Student: The target is a bacterial BolA family transcriptional regulator: MASKKLKQKIYDSLKSGYFSETTDLVDVSDGFDDLVHVVIVSRKFDGKLARERHNLIWSELTKQLSNEEWGHVSLSIGASPEDVKTL
The starting minibinder is: MKLKKLEEFDFKAFSKKLYEASLKFVKENNITDENKIEDVIWILAEYMVAYTISVYSSQGDDPKEIKEYIWKYVNEDALDEILEEILKELN

Structure prediction before any mutation:
């Protein structure tokens, strides 16, 4: 299981930084072993390709985290609110 | 003894699986728009890379190095080639 401190730091960094809108949803969960998965739902992803969304998340994470901390994020997915309307 | 060395990672097999999964998904869902096809490839790559990171990190490799090594290949070599091949197959 990933460190609770690391998951909280990732969540706080994202919600207080670029993805800080009250409508932005940030989900930080366990990957395998001590790795971390990040899913973000934000209108900042509207009209962007998946590659562009990935780059936004990576840029924010590398800006906020040490190399070791960032290295533990094995999956980072960005979705628009439109993407989740079909649940 | 199933230790896998990162420098011996089979990128050809990775690319083939990514191509096959992407083609299957776009055909089954009638996706023909080039940008949407690229997104399918990218999203499937995200999950394949996450799995790859988990395999090598469980053996003691540094997750940051795995991420950088595999994503470099996806960005520089695989994505555009797979997209081109899918577009050819759909035409």
């Amino acid at each position: 299981m990933a460190s609770k401190k690391l998951k909280q730091k990732i969540y706080d960094s994202l919600k207080s930084g670029y993805f800080s809108e009250t409508t932005d949803l940030v989900d930080v969960s366990d990957g395998f072993d001590d790795l971390v998965h990040v899913v973000i739902v934000s209108r900042k992803f509207d009209g962007k390709l998946a590659r562009e969304r990935h780059n936004l998340i990576w840029s924010e994470l590398t800006k906020q985290l040490s190399n070791e901390e960032w290295g533990h994020v094995s999956l980072s997915i960005g979705a628009s609110p439109e993407d989740v309307k079909t649940l | 003894m199933k230790l896998k060395k990162l420098e011996e990672f089979d990128f050809k097999a990775f690319s083939k699986k990514l191509y096959e999964a992407s083609l299957k998904f776009v055909k089954e869902n009638n996706i023909t728009d080039e940008n949407k096809i690229e997104d399918v490839i990218w999203i499937l790559a995200e999950y394949m890379v996450a799995y790859t990171i988990s395999v090598y990190s469980s053996q003691g490799d540094d997750p940051k190095e795995i991420k950088e090594y595999i994503w470099k290949y996806v960005n520089e070599d695989a994505l555009d080639e797979i997209l081109e091949e899918i577009l050819k197959e759909l035409n």
How does it sit?

Tutor: Every structure and binding outcome here comes from a modeled interface, not a measurement. Binder helix 2 runs from target L49 and A50, past H54, to the strand residues I77, L75, S74 and F32. On helix 3, binder K67 and W71 rest against target W58, and K67 hydrogen-bonds to the backbone of target W70 and V73.

Student: What do the replacements E38S and D80E do in the first round?

Tutor: They are predicted to weaken binding greatly. Both original acids lightly touch target R51, and the variant has no reliable pose. Losing a negative charge near that arginine may matter, but such faint contacts explain little.

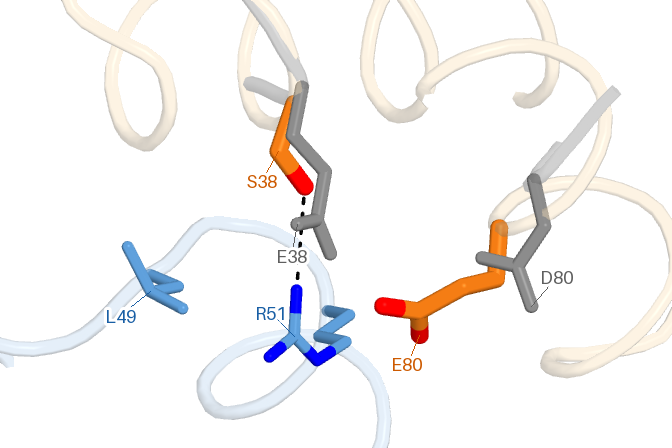
Binder E38S and D80E near target L49 and R51, with old side chains gray, new ones orange and target residues blue. Each close-up shows one of several predicted models, with close polar atoms joined by dashes; some don't hold up in repeat predictions, and the text doesn't count them.

Student: What about K64L and N75Q, again on the starting design?

Tutor: Computed binding goes up, making this the best design so far. Binder L64 keeps target N67 and trades W70 for G71, while Q75 only grazes target H54 and N55. Binder E38 also gains a salt bridge to target R51, which may help. Both replacements carry forward, with neither credited alone.

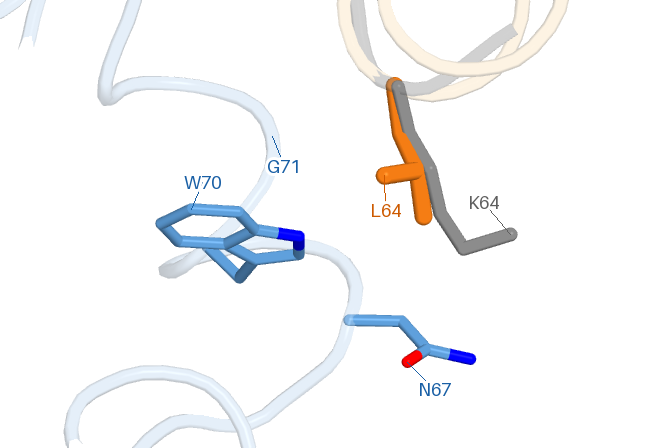
Binder K64L beside target N67, W70 and G71.

Student: And E38M with E46K?

Tutor: That ranks far lower, with no dependable placement. Methionine cannot keep the salt bridge to target R51, and lysine reverses the charge of a side chain that hydrogen-bonds to target H54 and touches I77. Either could be responsible.

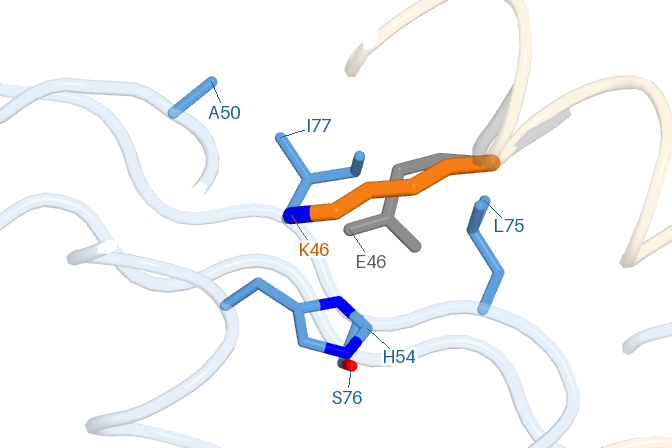
Binder E46K, laid onto the earlier design's pose, near target H54 and I77.

Student: How do P63V and K67R fare?

Tutor: They are predicted to destabilize the complex markedly. Binder P63 lies against target L35 and G71, whereas valine just brushes G71. Arginine keeps target W58 and the V73 backbone bond but loses W70, and binder W71 leaves target W58. Positive charge alone seems not to preserve this fit.

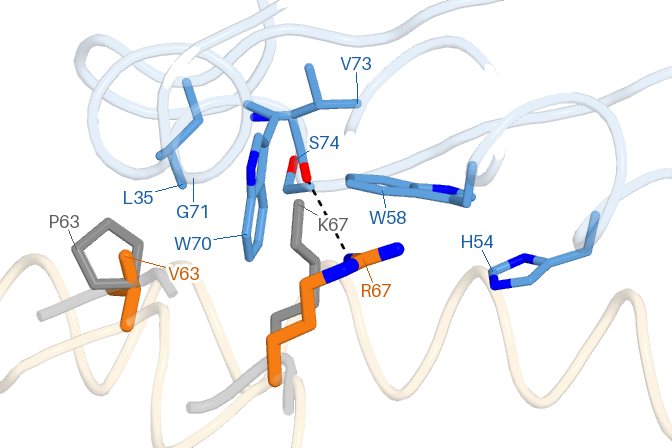
Binder P63V and K67R among target L35, W58, W70, G71 and V73.

Student: What happens with A50S and I53L?

Tutor: Computed binding goes down. Serine keeps alanine's contacts with target S74 and L75 and adds hydrogen bonds to H37 and S74, while leucine meets target S74 as isoleucine does. The contacts don't explain the decline.

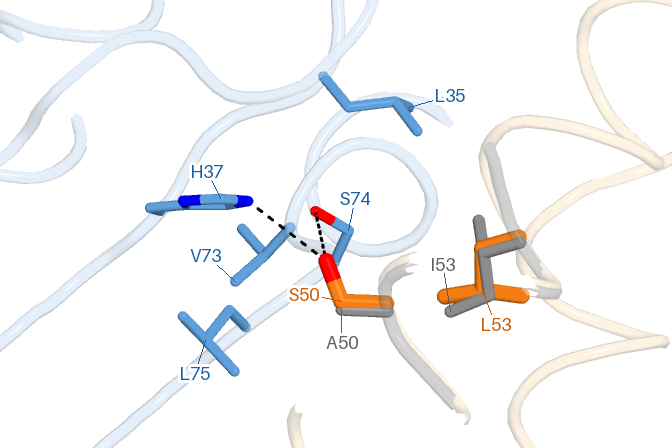
Binder A50S and I53L near target H37, S74 and L75.

Student: And E46A with K67E?

Tutor: The pair is predicted to be strongly deleterious, and no clear pose emerges. Alanine cannot hydrogen-bond to target H54, and glutamate probably suits the backbone carbonyls of target W70 and V73 poorly, since they need a donor.

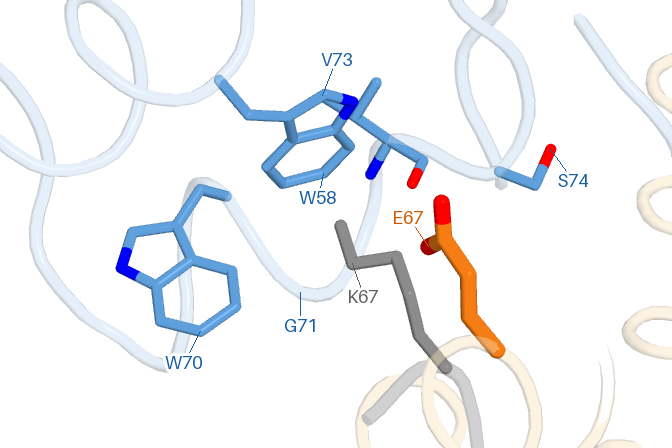
Binder K67E beside target W58, W70 and V73.

Student: What do I43R and S54E do?

Tutor: They are predicted to weaken binding. Binder residue 43 leaves target A50 for a salt bridge to D83 and a backbone bond to G78, but lands near the like charge of target R53. Binder E54 keeps target F32, adds L35, and hydrogen-bonds to H37 and S74. Meanwhile binder E46 loses its bond to target H54. That loss and the repulsion may outweigh the gains.

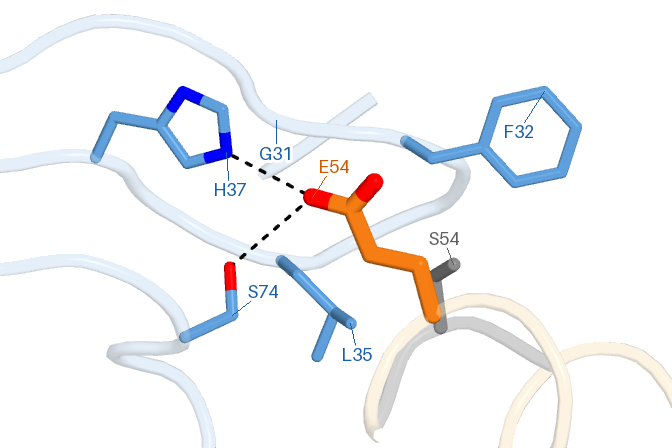
Binder S54E near target F32, L35, H37 and S74.

Student: And S54E paired with Y47F?

Tutor: This round is predicted to strengthen binding, and both replacements join the best design so far. Binder F47 rests on target L75 as tyrosine does. Glutamate, longer than serine, again reaches target L35, H37 and S74. Binder E46 gains packing against target H54, though binder A50 loses target S74. The comparison suggests I43R is the liability in the previous round.

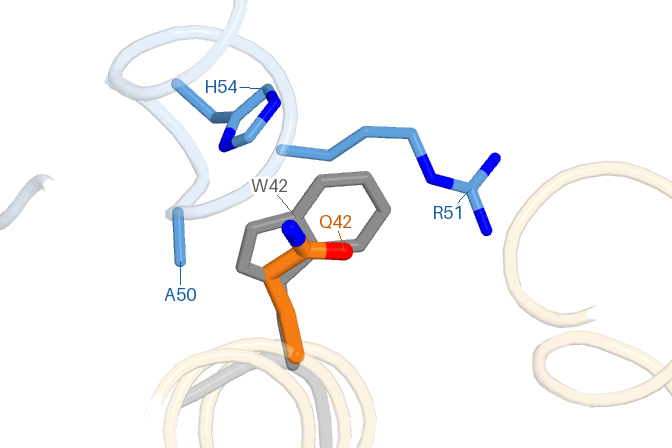
Binder W42Q beside target A50, R51 and H54.

Student: That passes over a round. Between those two pairings of S54E, on the design carrying only K64L and N75Q, what do W42Q and L64M do?

Tutor: They rank far lower than that design, with no trustworthy pose. Binder W42 covers target A50, R51 and H54, a patch that smaller, polar glutamine may fill poorly. Altering the contact of binder L64 with target N67 and G71 could also contribute. So the design carried forward is the one with Y47F and S54E.

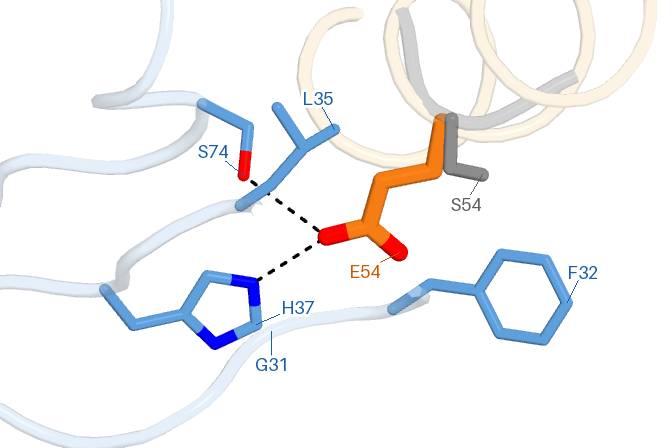
Binder S54E with target G31, F32, L35, H37 and S74.

Student: From there, what about E54I and L64H?

Tutor: Computed binding drops steeply, and the binder's placement becomes uncertain. Isoleucine cannot make glutamate's hydrogen bonds to target H37 and S74, and histidine puts a polar ring where leucine meets target N67 and G71. Both may cost something.

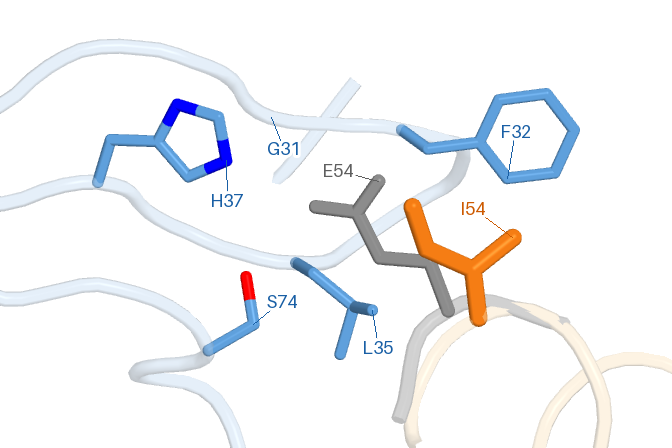
Binder E54I near target F32, L35, H37 and S74.

Student: And L64I with K67V?

Tutor: They are predicted to destabilize the complex greatly. Binder I64 touches target N67, E68 and W70, but V67 loses target W58 and both backbone bonds. Binder E46, P63 and W71 also lose target I77, G71 and W58, respectively. Valine probably lacks both the reach and the donor needed here.

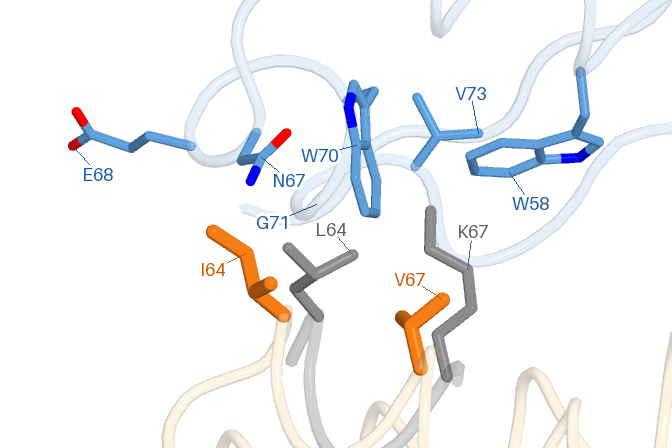
Binder L64I and K67V among target W58, N67, E68, W70 and V73.

Student: How about K67T and Q75M?

Tutor: That variant ranks far lower. Threonine only skims target G71, and methionine swaps a faint contact with target H54 for one with N55. Binder L64 gains target W70, but E46, P63 and W71 suffer the same losses as before, which points to the missing lysine.

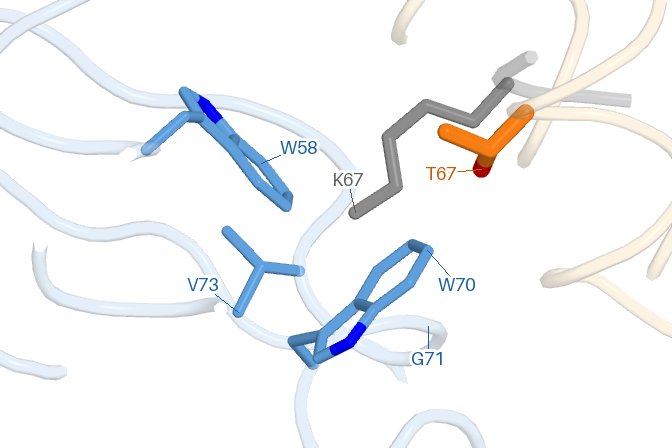
Binder K67T near target W58, W70, G71 and V73.

Student: What comes of D39F and I53V?

Tutor: They are predicted to be highly deleterious. Binder D39 touches target L49 and hydrogen-bonds to the backbone of target A50, plausibly capping that helix. Phenylalanine instead turns to target D83 and L87, while binder V53 keeps target S74. Binder N35, I43 and E46 lose packing, and gains by F47, Q75 and D80 apparently don't compensate.

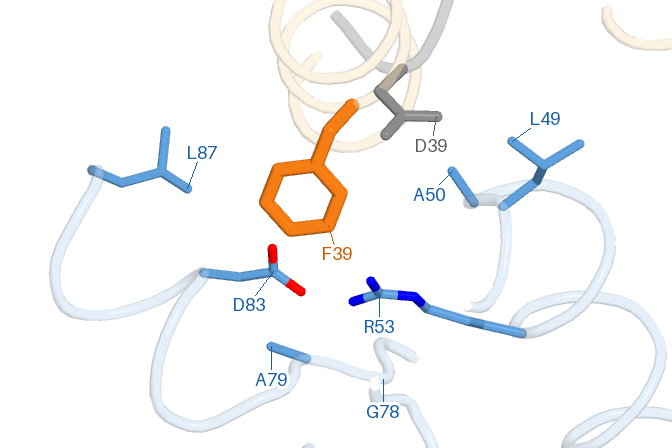
Binder D39F with target L49, A50, D83 and L87.

Student: And W42F with I43F?

Tutor: They are predicted to be about neutral and are not kept. Binder F42 covers target A50, R51 and H54 as tryptophan does, and F43 moves from target A50 to I77. A smaller nonpolar side chain seems adequate at 42.

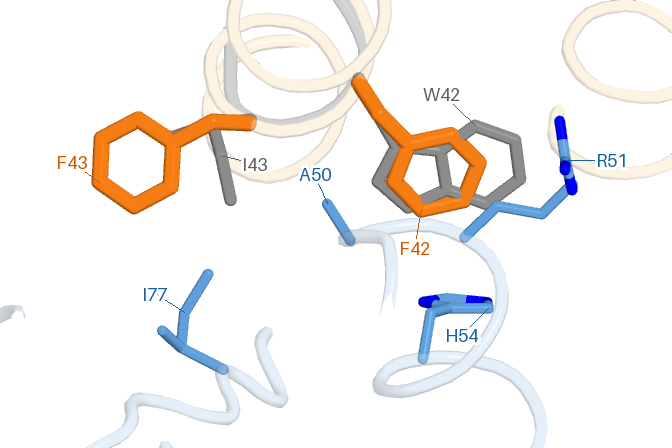
Binder W42F and I43F beside target A50, R51, H54 and I77.

Student: What about N35M, E46Q, E54V and W71N together?

Tutor: Computed binding falls sharply, leaving no convincing pose. The original residues touch target L49, H54, W58 and the strands. Valine gives up the bonds to target H37 and S74, and asparagine lacks tryptophan's broad ring, but no single cause can be isolated.

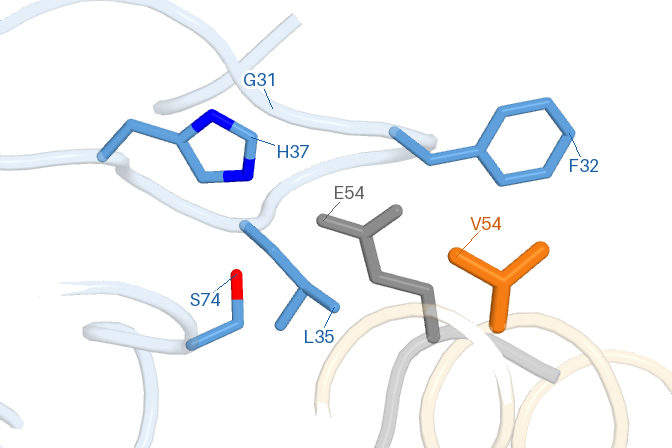
Binder E54V near target F32, L35, H37 and S74.

Student: And K4L, W42M, I66V and Y69K?

Tutor: They are predicted to be beneficial, and all four enter the best design so far. Flexible, nonpolar M42 retains the contacts with target A50, R51 and H54. The other three positions have no lasting target contact before or after, so the contacts leave the gain unexplained.

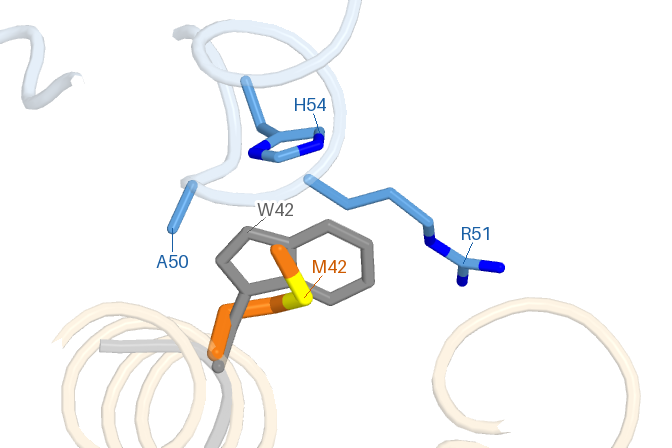
Binder W42M beside target A50, R51 and H54.

Student: How do E38W, E46K, L79Y and D80H fare?

Tutor: They are predicted to weaken binding severely, with no settled pose. In the best design so far, binder E38 and D80 form salt bridges with target R51, L79 lies against it, and E46 bonds to target H54. Removing all three acids probably dismantles that network.

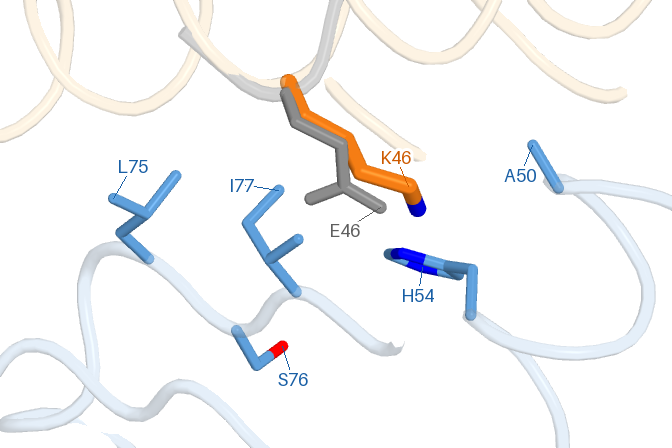
Binder E46K, laid onto the earlier design's pose, near target A50, H54 and I77.

Student: Which design is best overall?

Tutor: The one carrying K4L, W42M, Y47F, S54E, K64L, I66V, Y69K and N75Q, which ranks far higher than the start and has a confidently predicted interface: MKLLKLEEFDFKAFSKKLYEASLKFVKENNITDENKIEDVIMILAEFMVAYTIEVYSSQGDDPLEVKEKIWKYVQEDALDEILEEILKELN

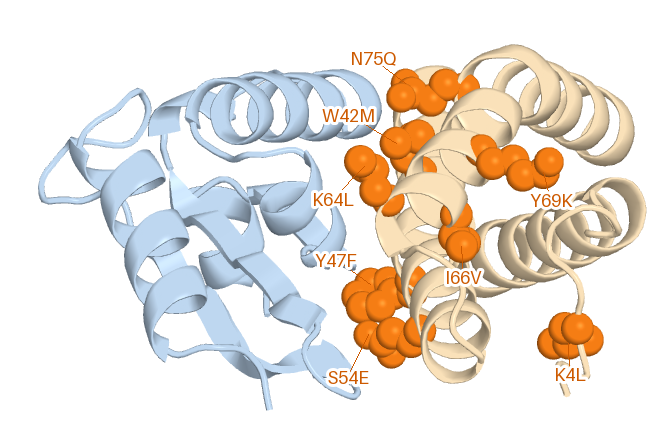
The final complex, with the target pale blue, the binder pale orange and side chains that differ from the start as orange spheres.

Student: So what does this target want from a binder?

Tutor: The predictions favor acids at binder 38 and 80 for target R51, at 39 for the backbone of target A50, at 46 for target H54, and at 54 for target H37 and S74. They favor lysine at binder 67, bonding to the backbone of target W70 and V73, with binder W71 against target W58. Nonpolar side chains suit binder 42, 47 and 64.

Because replacements come in groups, these single-position preferences are inferences. Still, the predictions argue against replacing binder K67, even with arginine, removing those acids, putting glutamine at binder 42, or bringing a positive charge close to target R53.